The target is 50S ribosomal protein L29 from Candidatus Peregrinibacteria, a component of the large ribosomal subunit. The binding site is a mainly helical surface, where hydrophobic Leu19, Ile22, Leu54, Cys58 and Leu61 lie beside polar Arg23, Glu26 and Gln65. Every structure and binding effect described here is computed, not measured.

Target sequence: MTKQTSIAELRRMQIKDLLGEIRAQEHTVSKLRLGVKLRKEKDTAKYRGEKRQLARMCTVLAEKQTEELPAQKPGSTVSVSQKSAAKHAHSPSKKS

The binder is a nanobody, numbered sequentially along its chain, and starts as: EVQLVESGGGLVQAGGSLRLSCVASGIGANTDAMAWYRQPPGNERDWVATIVYSQLDYADSVKGRFTVSRDNAKNTLYLQMNSLEPEDTATYYCWDLERQIWGQGTLVTVSS

Backbone model:
């Protein structure tokens, strides 16, 4: 029932969906951590397993950002790179 | 709209330290799901670190030397960079994963 999503499935997710999965997994880990601290949850291997899954999700997220963000992706980024420094950037980098 | 502004870049000698800041401003701004990227001169943008909710993750090349943190009250993301190497020379960007926006970048130059 609580089957962990495979790394292959995580890699197929869009970033938006993966963020949702990470939020849910973090909630699960937090509940287990609290349960362990309060001696309500005795299965520390379950807690560690869910932490590892969360770490895996975060690693996949970083991979997606590298793969889905080539050198310059058009989008909401408003960097004003139309001002070419045709000559040279000068700054009066004086002594002290 | 939400804007991201990096600062704190500069010239530093190898072995040195630098702390970068990324301020998120505008209506709805937050730092819930953020990442740091860097673009070395003449190269593609590389992932450096991610902070999503309470989860932190780092690229192997910076693990142990860089630390990401945030100050929610200021909507500010930090990158503490220690033991800097010339290979860390790059323009550093923050990235908002939910809003899919980049900051303008801040240049870090590490001289040997």

Its CDR2 loop places Tyr53 against target Ile22 and Arg23, while Ser54 and Gln55 hydrogen-bond to Glu26. Leu97 in CDR3 rests on target Leu19, Leu61 and Gln65. Swaps are always in the binder, and each variant is built from and compared with the best design so far.

Q: What is the predicted binding consequence of Tyr53→Glu + Glu98→Asp?

A: Greatly reduced binding. The variant cannot be placed reliably, so its contacts are unknown. Trading the ring against target Ile22 for a negative charge near Glu26 may be costly, though shortening CDR3's Glu98, which grazes target Leu19, could contribute.

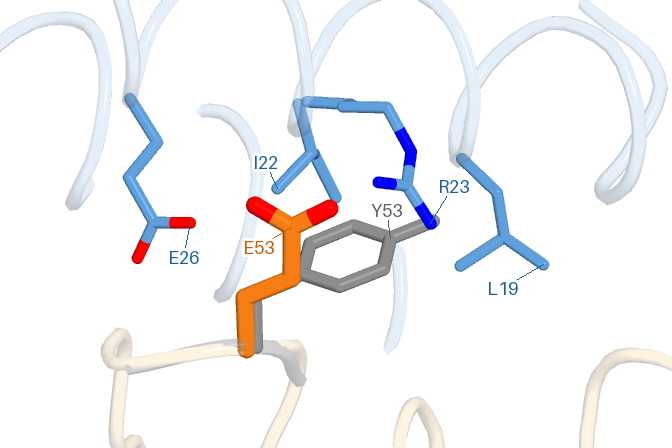
Tyr53→Glu overlaid on the earlier pose near target Ile22, Arg23 and Glu26, with the old side chain gray, the new orange and target residues blue. Here and below, any dashes link polar atoms that lie close in one sampled model; the text goes by what most predictions agree on, which may be fewer bonds.

Q: What does Tyr53→His + Gln55→Leu + Trp95→Phe do to modelled binding?

A: It impairs binding, and no dependable pose emerges. Histidine offers less hydrophobic surface than tyrosine, and leucine cannot make Gln55's hydrogen bond to target Glu26. CDR3's Trp95 only brushes target Gln65, but its swap cannot be excluded as a cause.

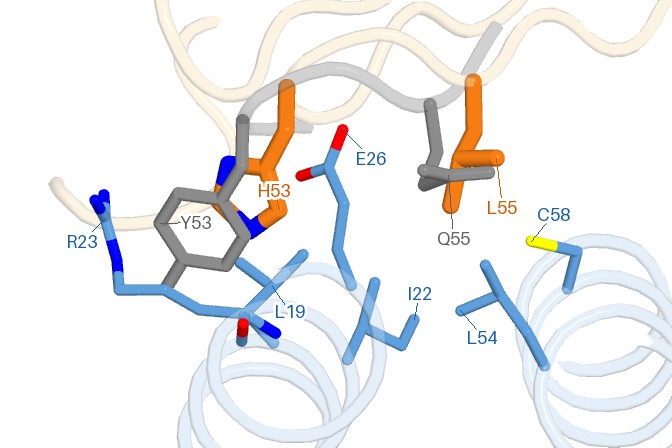
Tyr53→His and Gln55→Leu near target Ile22, Arg23, Glu26 and Cys58.

Q: What is the expected outcome of Tyr53→Phe + Gln55→Ser + Gln100→Gly?

A: Probably diminished binding, again with uncertain placement. Phenylalanine keeps the ring, but serine may be too short to replace Gln55 against target Leu54 and Cys58. Glycine may also loosen CDR3, where Gln100 skims target Ile15.

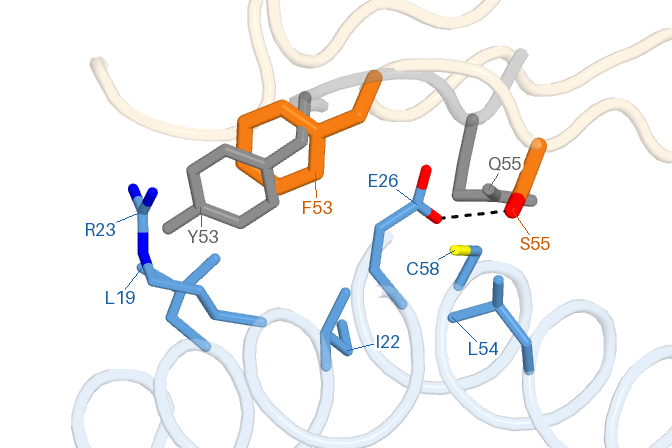
Tyr53→Phe and Gln55→Ser near target Ile22, Glu26, Leu54 and Cys58.

Q: Going by the prediction, can I order Tyr53→Phe + Gln100→Glu without losing binding?

A: Yes, binding should hold steady. Phe53 still covers target Ile22 and Arg23 and also reaches Glu26, suggesting the hydroxyl is dispensable. Binder Glu100 meets target Lys16, and binder Glu98 forms a salt bridge with Arg23, without a net gain. The starting design stays.

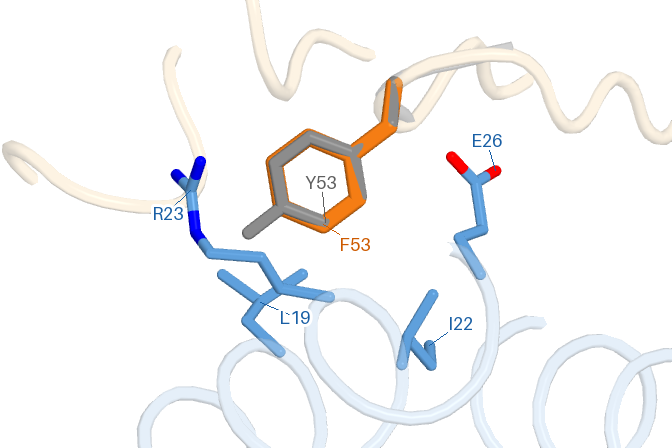
Tyr53→Phe near target Ile22, Arg23 and Glu26, with the old binder overlaid on the new pose.

Q: Is Tyr53→Phe + Asp57→Leu predicted to be a poorer binder than the best design so far?

A: No, a far better one, and both swaps carry forward. CDR2's Asp57 has no lasting contact, whereas leucine settles against target Cys58 and Leu61. Phe53 keeps the ring's contacts, binder Asp32 and Glu98 form salt bridges with target Arg23, and framework Trp47 meets Gln65. Since Phe53 also appears in the previous, neutral variant, covering the hydrophobic patch with Leu57 is the likelier source of the gain.

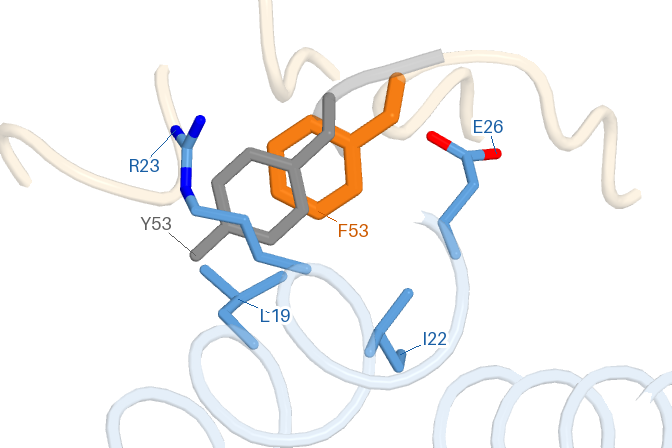
Tyr53→Phe beside target Leu19, Ile22, Arg23 and Glu26.

Q: How does Val52→Ile + Ser54→Asp + Leu97→Phe affect predicted binding?

A: It reduces binding greatly, leaving no trustworthy pose. Binder Val52 and Leu97 both lean on target Leu61, so enlarging them may crowd it. Aspartate also puts a negative charge where Ser54 bonds to target Glu26, inviting repulsion.

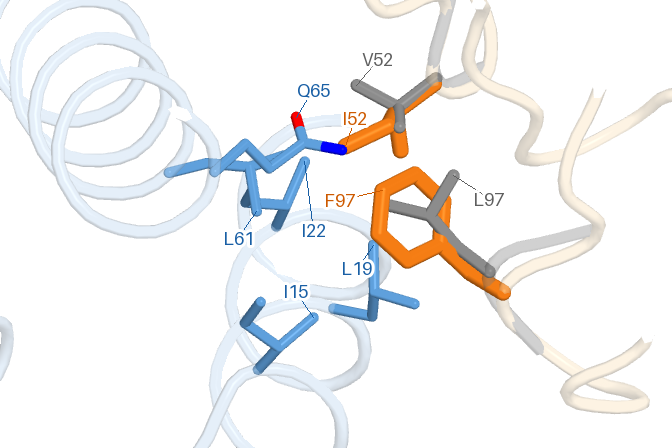
Leu97→Phe and Val52→Ile overlaid on the earlier pose near target Leu19, Leu61 and Gln65.

Q: What does Thr31→Leu + Gln55→Thr + Gln100→Glu do to computed binding?

A: It impairs binding. Thr55 keeps the hydrogen bond to target Glu26 and the contact with Cys58 but loses Leu54, so glutamine's length may matter. Neither Leu31 in CDR1 nor Glu100 holds a target contact.

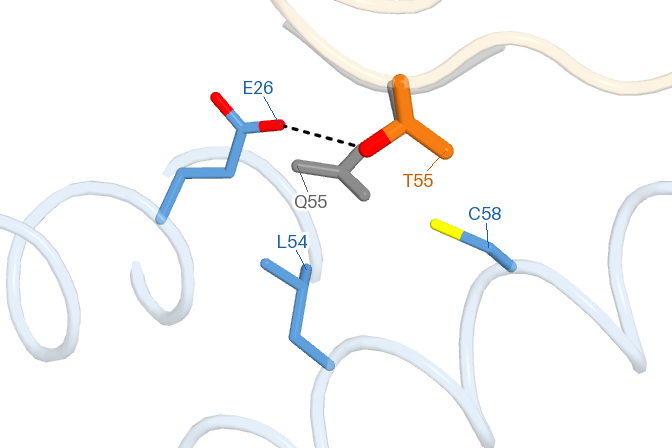
Gln55→Thr beside target Glu26, Leu54 and Cys58.

Q: What outcome is expected for Glu98→Gln + Gln100→Trp?

A: Probably unchanged binding, so neither swap is kept. Neutral Gln98 gives up the salt bridge to target Arg23, while Trp100 finds target Pro74 and binder Val52 gains Leu19. Either the bridge is worth little or the new packing offsets its loss.

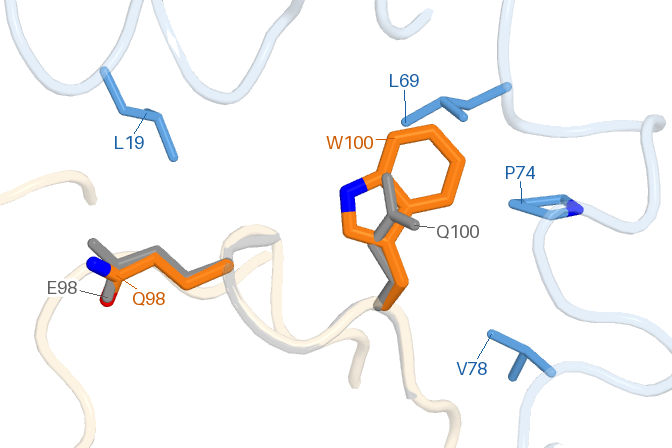
Gln100→Trp and Glu98→Gln near target Leu19, Leu69 and Pro74, with the old binder overlaid on the new pose.

Q: Can I order Leu57→Tyr + Leu97→Phe and expect to keep binding?

A: No, predicted binding drops sharply. Tyr57 keeps target Cys58 but loses Leu61, and Phe97 trades Leu19 for Gln65. The binder shifts, and its Trp47 and Thr50 lose their hold on target Gln65. Rigid rings may fit these surfaces less well than leucines.

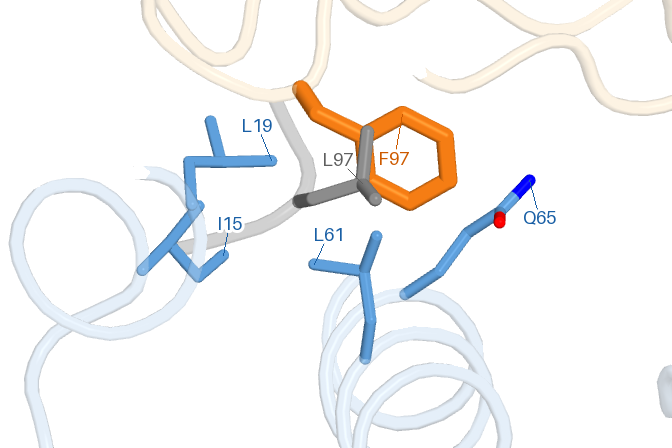
Leu97→Phe among target Ile15, Leu19, Leu61 and Gln65.

Q: Is Ser54→Asn + Leu97→Tyr + Gln100→Asn a poorer binder in the model?

A: Yes, far poorer. Asn54 preserves the bonding to target Glu26, Asn100 makes no lasting contact, and Tyr97 adds Ile15 and a hydrogen bond to Gln65. However, the pose moves and binder Glu98 loses its bridge to Arg23. The contacts alone do not explain so large a drop.

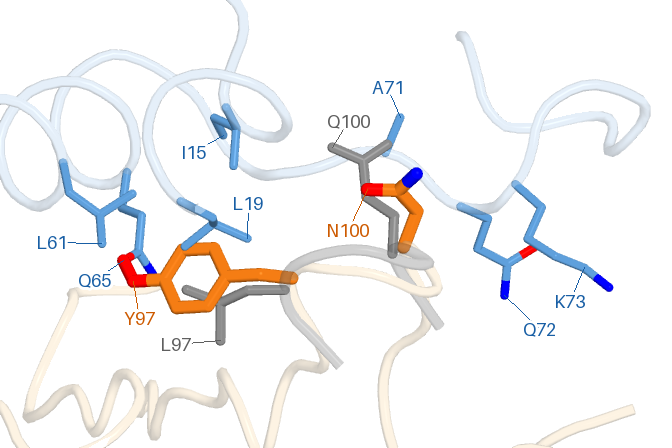
Leu97→Tyr and Gln100→Asn near target Ile15, Leu19, Gln65 and Ala71.

Q: What is the predicted consequence of Phe53→Leu + Ser54→Gly + Leu97→Phe?

A: Much reduced binding. Leu53 loses target Ile22, and Gly54 no longer bonds to Glu26. Phe97 keeps Leu19 and Leu61 and adds Gln65, but in a displaced pose. A weakened CDR2 grip and extra CDR3 bulk could both contribute.

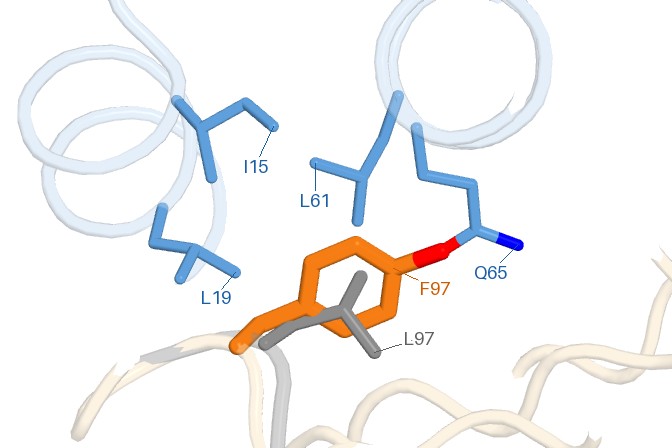
Leu97→Phe near target Leu19, Leu61 and Gln65, with the old binder overlaid on the new pose.

Q: What does Val52→His + Ser54→Gly + Leu97→Ser do to modelled binding?

A: It impairs binding severely, and the model finds no convincing placement. Polar side chains replace hydrophobic ones facing target Leu19 and Leu61, while glycine removes the hydroxyl offered to Glu26. Any of these could be responsible.

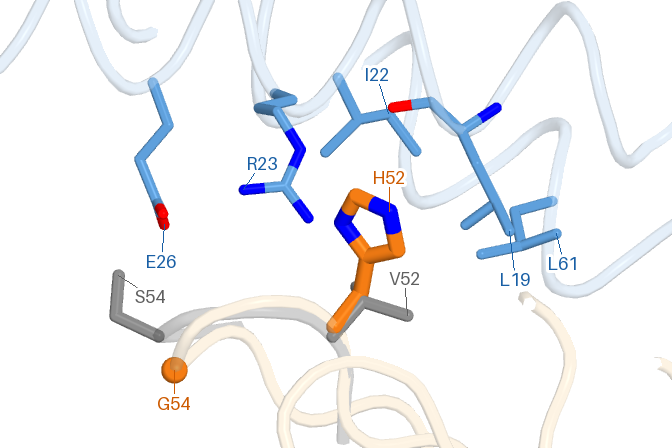
Val52→His and Ser54→Gly overlaid on the earlier pose near target Leu19, Glu26 and Leu61.

Q: What is the expected outcome of Leu97→Tyr + Ile101→Ala?

A: Probably diminished binding. Tyr97 hydrogen-bonds to target Gln65 but leaves Leu19 as the binder moves. CDR3 position 101 has no stable contact either way, which points toward the ring at 97, although alanine might alter the loop's shape.

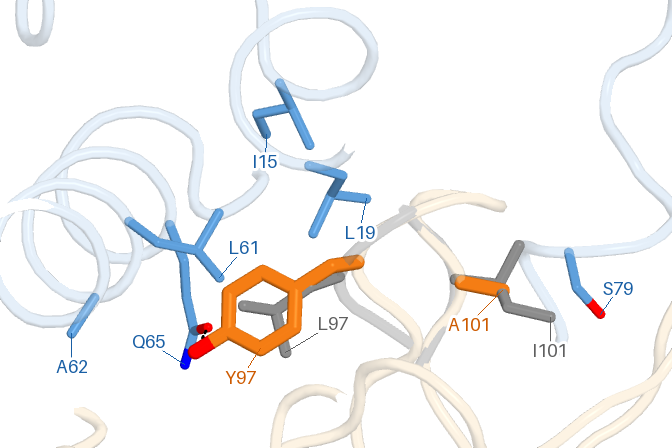
Leu97→Tyr and Ile101→Ala near target Leu19, Leu61 and Gln65, with the old binder overlaid on the new pose.

Q: Does the prediction let me order Leu57→Tyr + Gln100→Glu without worry?

A: No, binding likely falls steeply. Tyr57 again retains target Cys58 and loses Leu61, while Glu100 holds no contact. Because Glu100 appears in an earlier neutral variant, losing leucine's fit at 57 is the more plausible cause.

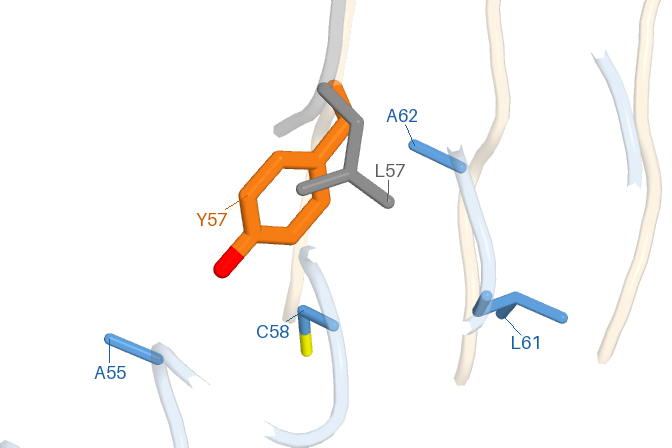
Leu57→Tyr beside target Cys58, Leu61 and Ala62.

Q: Is Ala33→Pro + Arg99→Lys + Gln100→Tyr expected to bind more poorly than the best design so far?

A: No, it is predicted to bind better, and all three swaps carry forward. Pro33 in CDR1 rests on target Leu19 as alanine does. In CDR3, Lys99 has no steady partner and Tyr100 only grazes target Lys16. The pose shifts: Phe53 gains target Glu26, but Asp32 loses its salt bridge, Ser54 its backbone hydrogen bond and Leu97 its contact with Leu61. Proline might stiffen CDR1 helpfully, but the contacts do not explain the gain.

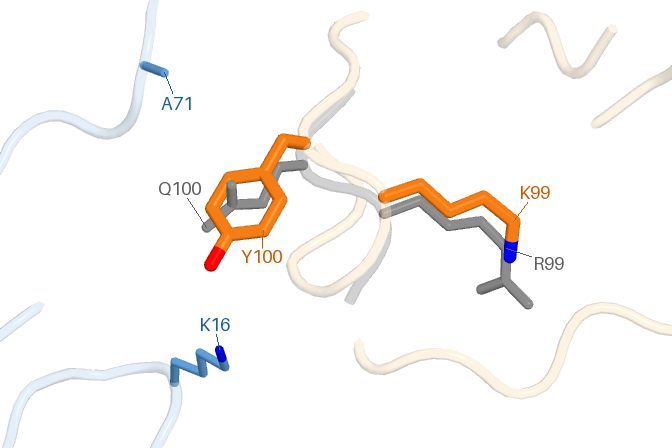
Gln100→Tyr and Arg99→Lys near target Lys16 and Ala71.

Q: What is the predicted binding consequence of Gln55→Arg + Tyr100→Gly?

A: Reduced binding. Arg55 still lies against target Leu54 and Cys58 but, despite its complementary charge, loses the hydrogen bond to Glu26. Gly100 merely skims target Gln72 and Lys73, and the pose moves. The lost bond or a looser CDR3 could account for the decline.

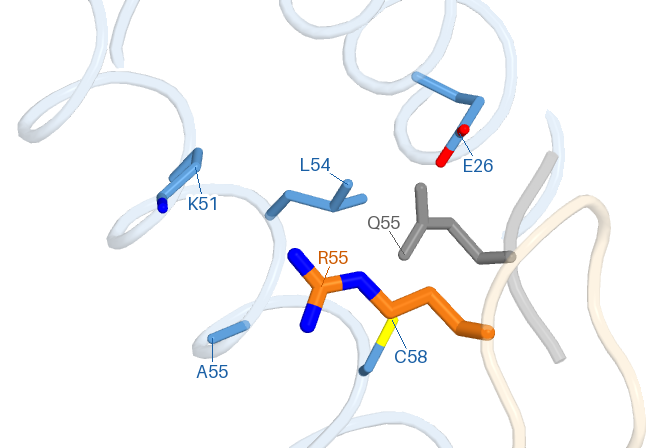
Gln55→Arg beside target Glu26, Leu54 and Cys58.

The best design overall carries Ala33→Pro + Tyr53→Phe + Asp57→Leu + Arg99→Lys + Gln100→Tyr. It is predicted to bind far better than the start, with a confidently modelled interface.

Final sequence: EVQLVESGGGLVQAGGSLRLSCVASGIGANTDPMAWYRQPPGNERDWVATIVFSQLLYADSVKGRFTVSRDNAKNTLYLQMNSLEPEDTATYYCWDLEKYIWGQGTLVTVSS

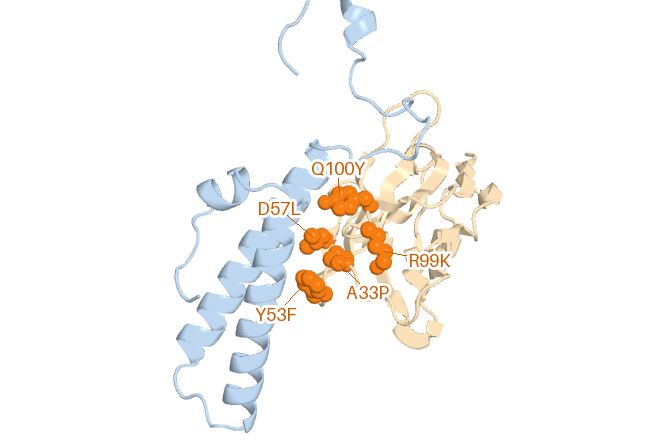
The whole final complex, with the target pale blue, the binder pale orange and side chains that differ from the start as orange spheres.

For this target, the predictions favor an interface centered on CDR2: a tyrosine or phenylalanine ring at 53 over target Ile22 and Arg23, a small hydrogen-bond donor at 54 for Glu26, and glutamine at 55 to reach both Glu26 and Leu54. The clearest preference is leucine at 57, against target Cys58 and Leu61. Compact hydrophobic side chains at binder positions 33, 52 and 97 cover Leu19 and Leu61, while Trp47 and Thr50 hold target Gln65 and framework residues meet Leu69 and Pro70.

The predictions argue against rings at 57 or 97, acidic side chains at 53 or 54, and giving up hydrogen bonding to Glu26, while extra contacts from position 100 bring no clear benefit. Because every variant combines swaps, each of these preferences remains an inference.